Researcher: The target is a cadherin domain-containing protein from Helicina.

Target sequence: MATPANIGVNNHKNVLTFDRTSSDLKDLKDRNFSFTIVDAGDGQSQAEFQIADNNGQVLRKNVSKPFPAGAIQKKSAKLTKDAYVVEVKKQSNITLDDYF

Starting antibody Fv: VH: DVQLQESGPSLVKPSQTLSLTCSVTGDSINDGFWSWIRKFPGNRLEYMGFVFFSGLTNYNPSLKSRISITRDTSKNQYYLDLNSVTTEDTATYYCANLQYGYWGQGTLVTVSA VL: DIVLTQSPATLSVTPGNSVSLSCRASQSVEQFLHWYQQKSHESPRLLIKYGTYRRSGIPSRFSGSGSGTDFTLSINSVETEDFGMYFCQQDLSRPVTFGGGTKLEIK

Structure prediction before any mutation:
């Protein structure tokens, strides 16, 4: 059964981090992680984060609060030793902590 | 303006393999989860499985020995193969990306001798 | 598998009246419960994501509530185009599962 992922926020660097140091996550690869921005209606979007194991079973899942459509966009994502790191592009009036 | 379109035979004989194609336009299958879902007579929906952009697959255990979902990213298409079909596999088959709420129009496949 | 139980199986309503459709999960799906409408000969149409968030283009008479195991889709002042099947769907646990549906029909 999946548990929520805690999201680290670096608003100055436009980076979201998802800890992967626990034993059930440490051997996973990039393909097991997903960060997707989806339509939320009323001119808004949400970000959905998910980690699945090699059998496709969901291990962690989270969804952001809604933000204005286009206000936050995925720029890149990479897996590091300790975290899945997502770089975003955001509008200057956005504080990532308000949504994550 | 993302569109998903199923194509393939509408009639398949028992014991044969049902093979369908989903053609995706307006978005790339290089991101997200690309699924097959079927609707039986009587309005029951069954999630069959997905292929993830990385090639990772997940299949409903009820179909695991019979199902294969594959992709061709150069054609922006993904595929369903369902082996050893019986009349119980008669259904409307949809390709879908549930993260975004994208569904194809559906294609009725009848399994009949 | 997580079983989603929808009730009632059929709901007859006179246009203009309001209705509520229930979806109950066999174990918590948190907010990862989504609502679809499917009219005859059409593909499912996503109405509500994450229990409460109405999709772009969906009329405001549709609303969702609940989390965990008990979810409700409400339709205020049902219109004639609203008749059809309504499904809930969860994607917290694999496999993804759908409810058995509620048929909304004219009284």
């Amino acid at each position: 059964m999946a548990t929520p992922a805690n999201i680290g926020v670096n608003n100055h660097k436009n980076v979201l981090t998802f800890d992967r140091t626990s034993s059930d996550l440490k051997d996973l690869k990039d393909r097991n992680f997903s960060f997707t921005i989806v339509d939320a209606g009323d001119g808004q979007s949400q970000a959905e984060f998910q980690i699945a194991d090699n059998n496709g079973q969901v291990l962690r899942k989270n969804v952001s609060k809604p933000f204005p459509a286009g206000a936050i966009q995925k720029k890149s994502a990479k897996l590091t030793k300790d975290a899945y790191v997502v770089e975003v592009k955001k509008q200057s009036n956005i504080t990532l902590d308000d949504y994550f | 303006d993302v569109q998903l379109q199923e194509s393939g035979p509408s009639l398949v004989k028992p014991s044969q393999t049902l093979s369908l194609t989903c053609s995706v336009t307006g978005d790339s299958i290089n991101d997200g989860f690309w699924s097959w879902i079927r609707k039986f007579p009587g309005n029951r929906l069954e999630y069959m499985g997905f292929v993830f952009f990385s090639g990772l697959t997940n299949y409903n255990p009820s179909l695991k020995s019979r199902i294969s979902i594959t992709r061709d990213t150069s054609k922006n298409q993904y595929y369903l193969d369902l082996n050893s079909v019986t009349t119980e596999d008669t259904a409307t088959y949809y390709c879908a990306n549930l993260q975004y709420g994208y569904w194809g129009q559906g294609t009725l496949v009848t399994v009949s001798a | 598998d997580i079983v989603l139980t929808q009730s009632p199986a059929t709901l007859s309503v006179t246009p203009g009246n309001s209705v509520s459709l229930s979806c109950r999960a066999s174990q918590s799906v948190e907010q990862f419960l989504h609502w679809y409408q499917q009219k005859s000969h059409e593909s499912p149409r996503l109405l509500i994501k994450y229990g409460t968030y109405r999709r772009s283009g969906i009329p405001s008479r549709f609303s969702g509530s609940g989390s965990g195991t008990d979810f409700t889709l409400s339709i205020n002042s049902v219109e004639t185009e609203d008749f059809g099947m309504y499904f809930c769907q969860q994607d917290l646990s694999r496999p993804v599962t759908f409810g058995g549906g509620t048929k909304l029909e004219i009284k």

Modeller: All structures and effects on binding here are computed rather than measured.

Researcher: Numbering each chain sequentially, with H: and L: for the antibody's heavy and light chains and no prefix for the target, what does L:Arg55 to Leu do?

Modeller: It ranks far lower. The CDR-L2 arginine forms a salt bridge with Asp39, which leucine cannot make, and the candidate has no reliable predicted placement on the target.

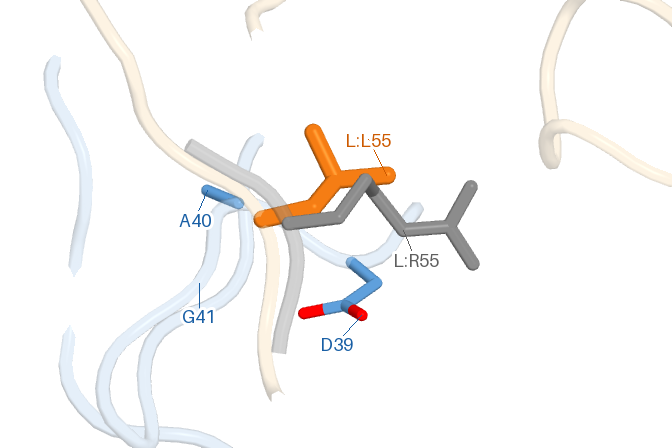
L:Arg55 to Leu near Asp39, Ala40 and Gly41, with the old side chain gray, the new one orange and target residues blue. Throughout, dashed lines are the polar contacts of just the one model drawn; a bond that most other predictions lack is treated as absent in the text.

Researcher: What about L:Arg55 to Tyr with L:Leu92 to Arg?

Modeller: That is predicted to be damaging. It removes the charge paired with Asp39 and the leucine resting against Ala2. The new pose is uncertain, and the two effects cannot be separated.

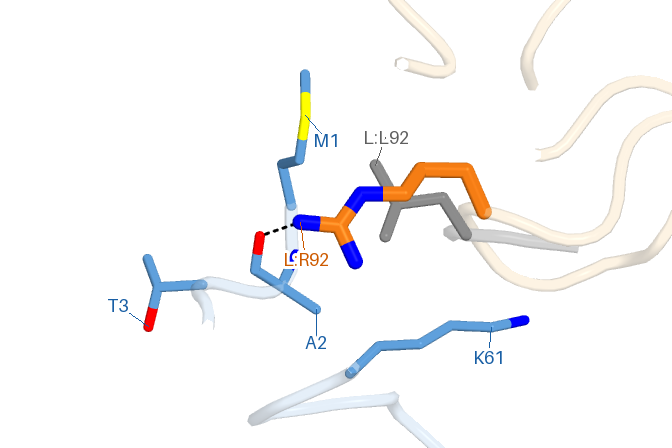
L:Leu92 to Arg, with Met1, Ala2, Thr3 and Lys61.

Researcher: And H:Thr57 to Ile with L:Arg94 to Tyr?

Modeller: This candidate ranks far higher and becomes the incumbent. In CDR-L3, arginine hydrogen-bonds to Gln50 and the Gly56 backbone and lies against Gln57 and Val58. Tyrosine keeps only Val58, a hydrophobic neighbour that may suit its ring. H:Ile57, like the threonine, just grazes the target, but its CDR-H2 neighbours gain contacts with Arg31, Asn32 and Ser34 while losing a bond to Asn55. Either mutation could contribute.

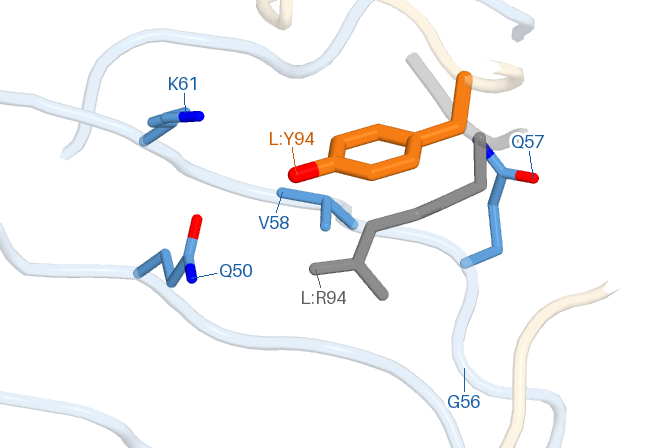
L:Arg94 to Tyr, with Gln50, Gly56, Gln57 and Val58.

Researcher: How do H:Phe52 to Leu and L:Asp91 to Lys fare?

Modeller: They are expected to reduce affinity sharply. The phenylalanine sits against Asn32 and Ser34, and the aspartate forms a salt bridge with Lys61. No dependable pose emerges, though a lysine facing Lys61 would plausibly be repelled.

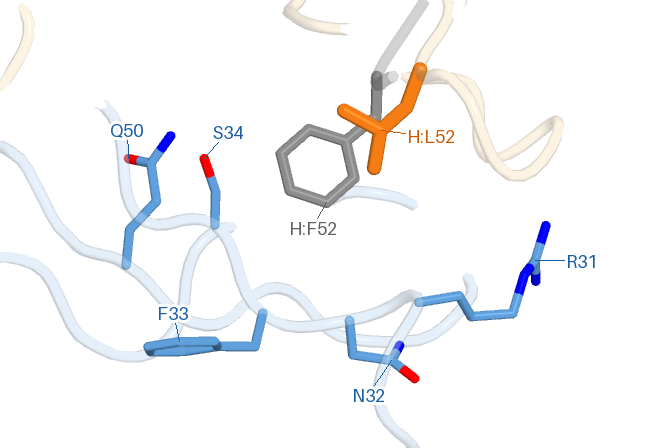
H:Phe52 to Leu, overlaid on the earlier design's pose, with Asn32 and Ser34.

Researcher: Take H:Phe53 to Leu, L:Tyr50 to His and L:Arg55 to Asn.

Modeller: Together they rank far lower. H:Leu53 loses the ring's packing against Phe33 and Ser34. L:His50 still hydrogen-bonds to Glu48, and L:Asn55 is as peripheral as the incumbent's arginine. Bonds to Arg31 and Asp39 also disappear elsewhere, so the cost may be shared.

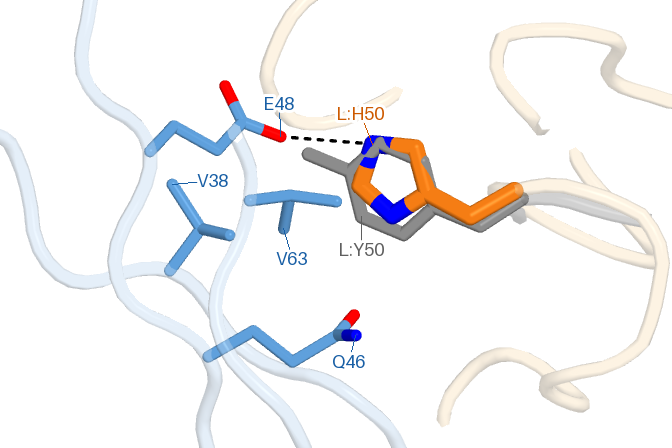
L:Tyr50 to His, with Val38, Gln46, Glu48 and Val63.

Researcher: What happens with H:Phe33 to Trp, L:Phe32 to Ile and L:Arg54 to Phe?

Modeller: The combination is predicted to be damaging. H:Trp33 stays against Gln50, but L:Ile32 loses Asn62 while keeping Lys61 and Val63. L:Phe54 trades a salt bridge with Asp42 for packing along Asp39, Ala40 and Gly41, perhaps a poor exchange on an acidic stretch.

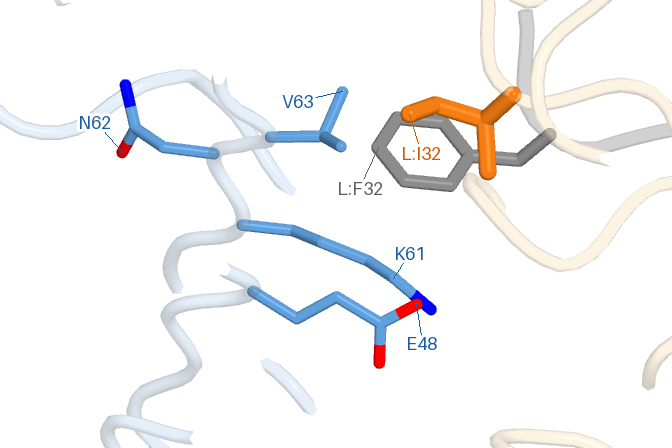
L:Phe32 to Ile, with Lys61, Asn62 and Val63.

Researcher: And L:Arg55 to Leu on the present incumbent?

Modeller: It ranks lower here too. Arginine now only brushes Asp39 and Gly41, and leucine only Gly41. Such faint contacts explain little, though longer-range attraction to Asp39 may be lost.

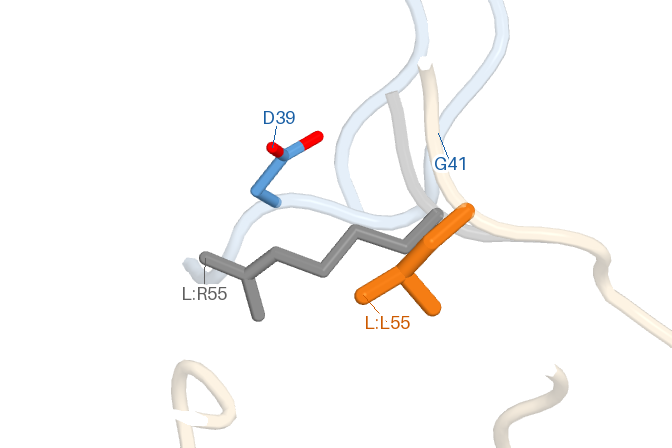
L:Arg55 to Leu, with Asp39 and Gly41.

Researcher: What of H:Ser54 to Arg with H:Gly55 to Met?

Modeller: Affinity is expected to drop substantially. Arginine gains a salt bridge with Asp30 but gives up serine's hydrogen bonds to Arg31, which methionine hardly reaches. Neighbouring residues lose packing against Arg31, Asn32 and Ser34. Despite gains at Asn55 and Lys61, the added bulk or lost glycine flexibility may unsettle CDR-H2.

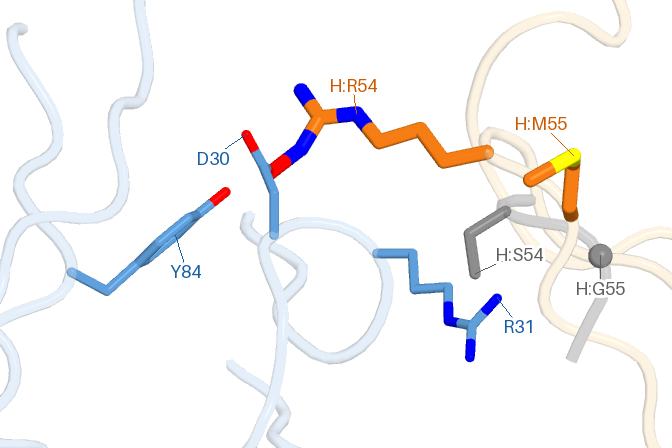
H:Ser54 to Arg and H:Gly55 to Met, with Asp30 and Arg31.

Researcher: How about H:Tyr100 to Pro with L:Leu92 to Tyr?

Modeller: That candidate ranks far lower. The CDR-H3 tyrosine covers Thr36 and Val38 on a target strand, whereas proline makes no lasting contact. L:Tyr92 moves from leucine's Thr3 contact to Met1 and Ala2, but the gains apparently cannot offset the missing ring and further losses at Ser34, Asp39 and Gly56.

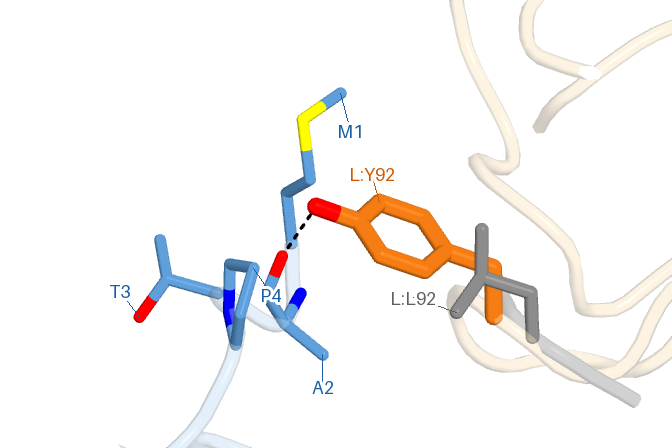
L:Leu92 to Tyr, with Met1, Ala2 and Thr3.

Researcher: What does H:Phe33 to Trp do alone?

Modeller: It is predicted to be tolerated, ranking about level, so the incumbent stays. The larger ring only skims Gln50, and H:Phe52 loses Asn32. This suggests that the earlier triple's penalty involves its light-chain mutations.

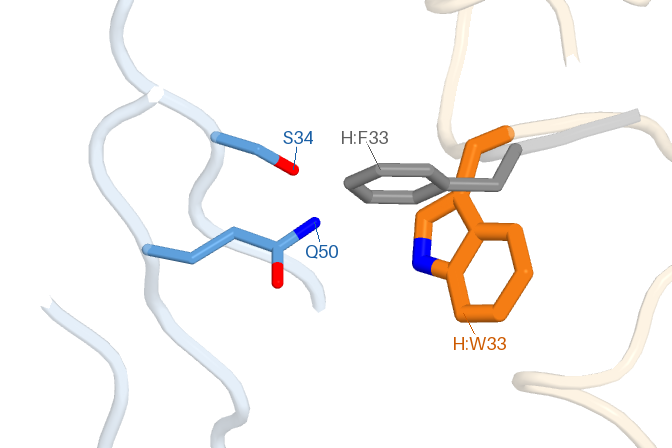
H:Phe33 to Trp, with Ser34 and Gln50.

Researcher: Consider H:Tyr100 to Ile, L:Tyr50 to Ile and L:Tyr94 to Leu.

Modeller: These are predicted to be severely damaging. They remove rings lying against Val38, Val63 and Val58, respectively, along with a hydrogen bond to Glu48. The candidate cannot be placed reliably, but hydrophobicity alone seems insufficient in at least one position.

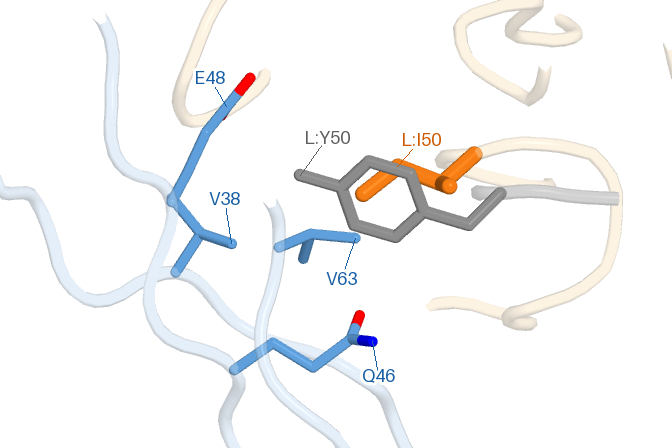
L:Tyr50 to Ile, with Val38, Gln46, Glu48 and Val63.

Researcher: And H:Ser54 to Asn?

Modeller: It is expected to enhance affinity and is carried forward. Asparagine stays against Arg31 without serine's hydrogen bonds, and some nearby packing goes. In return, H:Leu56 meets Gly56, H:Asn58 bonds to the Asn55 backbone and H:Gln99 bonds to Thr36. The benefit may therefore be indirect.

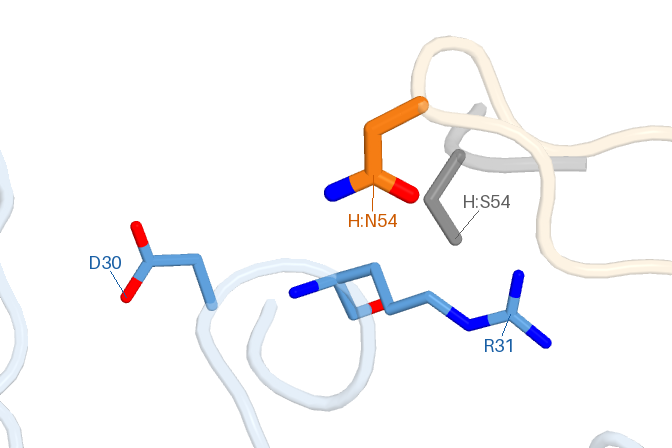
H:Ser54 to Asn, with Asp30 and Arg31.

Researcher: What follows from H:Phe52 to Asn, H:Phe53 to Tyr and L:Arg55 to Gln?

Modeller: The set is predicted to be advantageous and gives the new incumbent. H:Asn52 exchanges Ser34 packing for a hydrogen bond to the Arg31 backbone, while H:Tyr53 takes up Ser34 from a previously disengaged position. L:Gln55 turns a glancing contact into a bond with the Asp39 backbone, although L:Phe32 loses Val63. Amides suit exposed backbone, but no single mutation can be credited.

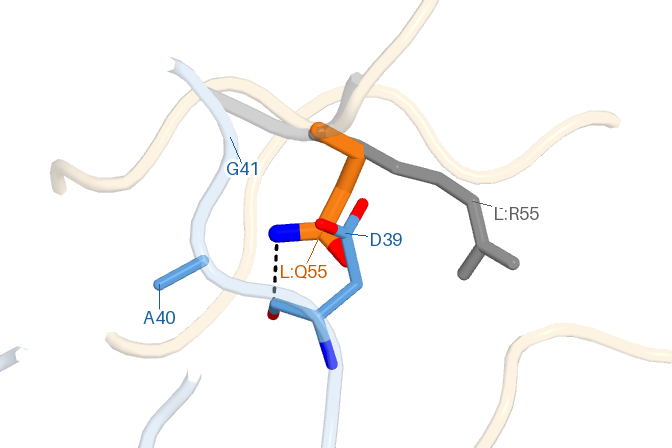
L:Arg55 to Gln, with Asp39, Ala40 and Gly41.

Researcher: What about H:Asn52 to Ser, L:Arg54 to Ser and L:Leu92 to Arg?

Modeller: They rank lower. H:Ser52 loses the Arg31 bond, perhaps being too short, and L:Arg92 lies against Ala2 instead of Lys61. L:Ser54, like the arginine it replaces, only grazes Ala40 and Gly41.

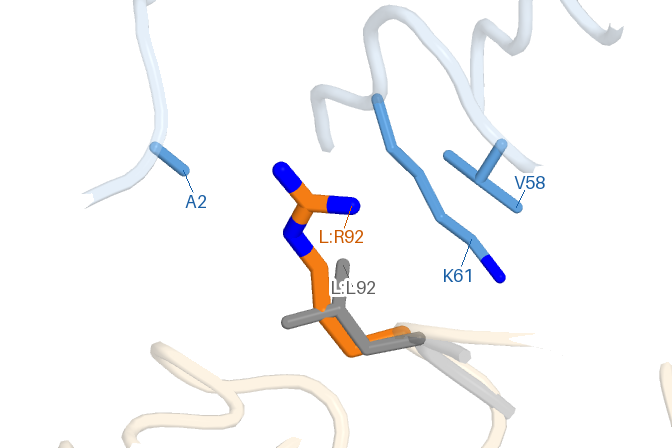
L:Leu92 to Arg, with Ala2, Val58 and Lys61.

Researcher: And L:Tyr94 to Arg by itself?

Modeller: This reversion is expected to reduce affinity. Arginine keeps Val58 and regains its bonds to Gln50 and Gly56, while L:Gln55 loses its bond to Asp39. The local contacts do not explain the preference for tyrosine; the cost of partly burying a charge might.

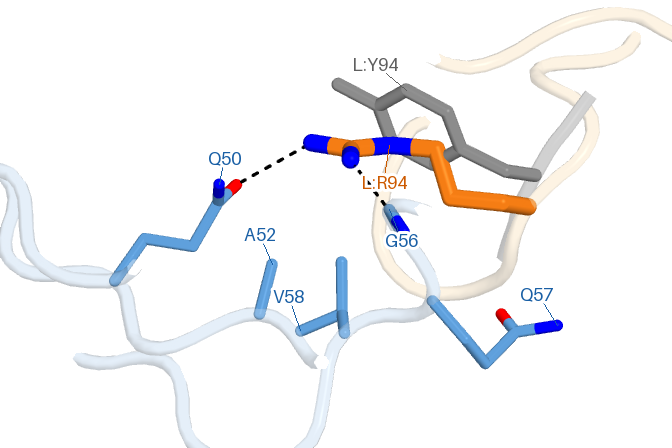
L:Tyr94 to Arg, with Gln50, Gly56, Gln57 and Val58.

Researcher: How does L:Tyr50 to Phe compare?

Modeller: It ranks far lower. The ring still sits against Val38, Gln46, Glu48 and Val63, and only the hydrogen bond to Glu48 disappears. That points strongly to the hydroxyl, a good donor for a carboxylate beside the ring.

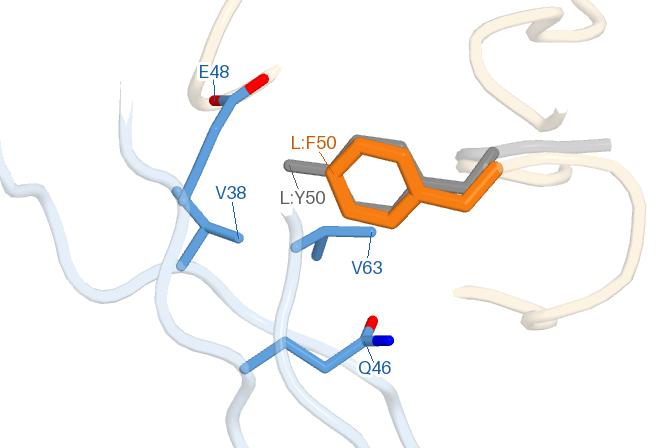
L:Tyr50 to Phe, with Val38, Gln46, Glu48 and Val63.

Researcher: Take H:Leu56 to Phe, H:Ile57 to Thr and L:Tyr94 to Arg.

Modeller: They are predicted to be highly damaging. H:Phe56 keeps Asn54 but loses Gly56, H:Thr57 loses an already faint contact, and L:Arg94 bonds to Gly56 instead of Gln57. Contacts with Val38, Asp39 and Glu48 go elsewhere. The drop exceeds that for L:Arg94 alone, suggesting an added cost from the heavy-chain pair.

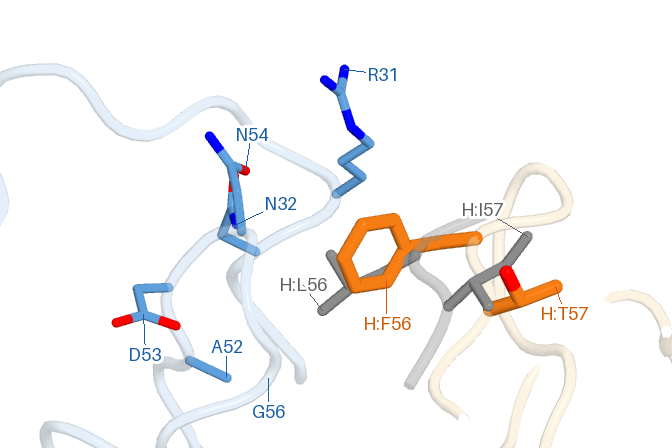
H:Leu56 to Phe and H:Ile57 to Thr, with Arg31, Asn54 and Gly56.

Researcher: And L:Glu30 to His?

Modeller: The ranking is essentially unchanged, and the incumbent stays. Glutamate merely brushes Ala2, and histidine Thr3 and Pro4, as might be expected at a tolerant edge of the interface.

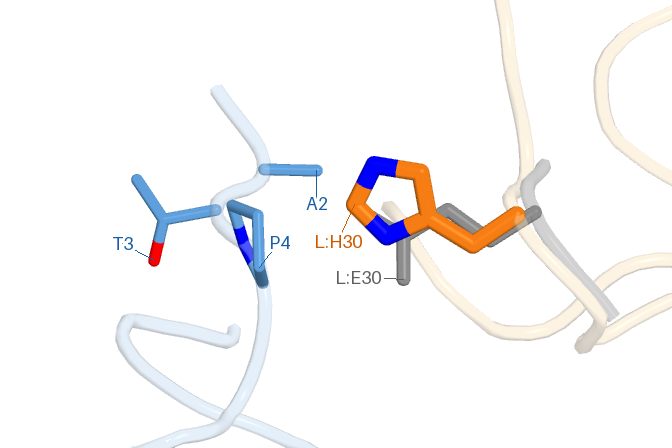
L:Glu30 to His, with Ala2, Thr3 and Pro4.

Researcher: Which design is best overall?

Modeller: The one carrying H:Phe52 to Asn, H:Phe53 to Tyr, H:Ser54 to Asn, H:Thr57 to Ile, L:Arg55 to Gln and L:Arg94 to Tyr. It ranks far above the start, with a confidently predicted interface.

Its sequence is: VH: DVQLQESGPSLVKPSQTLSLTCSVTGDSINDGFWSWIRKFPGNRLEYMGFVNYNGLINYNPSLKSRISITRDTSKNQYYLDLNSVTTEDTATYYCANLQYGYWGQGTLVTVSA VL: DIVLTQSPATLSVTPGNSVSLSCRASQSVEQFLHWYQQKSHESPRLLIKYGTYRQSGIPSRFSGSGSGTDFTLSINSVETEDFGMYFCQQDLSYPVTFGGGTKLEIK

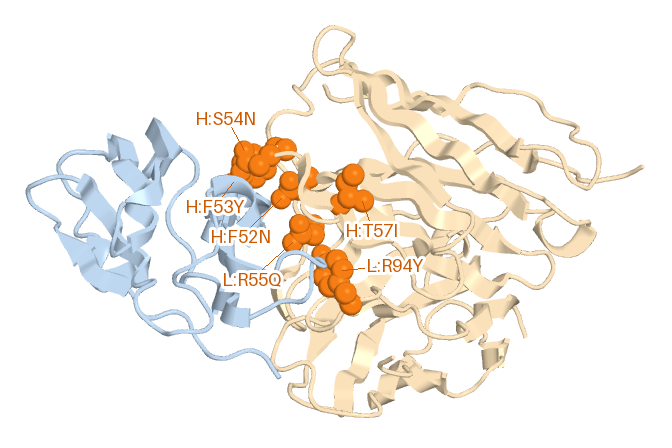
The final complex, with the target pale blue, the binder pale orange and side chains that differ from the start as orange spheres.

Researcher: What does this target want from a binder?

Modeller: The predictions favor aromatic rings against its strands and neutral polar groups that reach its backbone. Single mutations give the clearest evidence: L:Tyr50 with its hydroxyl on Glu48, tyrosine over arginine at L:94 beside Val58, and asparagine over serine at H:54 beside Arg31.

Combined mutations give less direct support for H:Tyr100 over Thr36 and Val38, H:Tyr53 against Ser34, L:Phe32 and L:Asp91 at Lys61, and the amides of H:Asn52 and L:Gln55 bonding to the backbones of Arg31 and Asp39. Tryptophan at H:33 and histidine at L:30 appear tolerated.

The predictions argue against removing the L:Tyr50 hydroxyl or putting leucine at L:55. With less certainty, they also disfavor aliphatic replacements for interface rings, positive charge at L:91 or L:92, and bulky side chains at H:54 and H:55 together.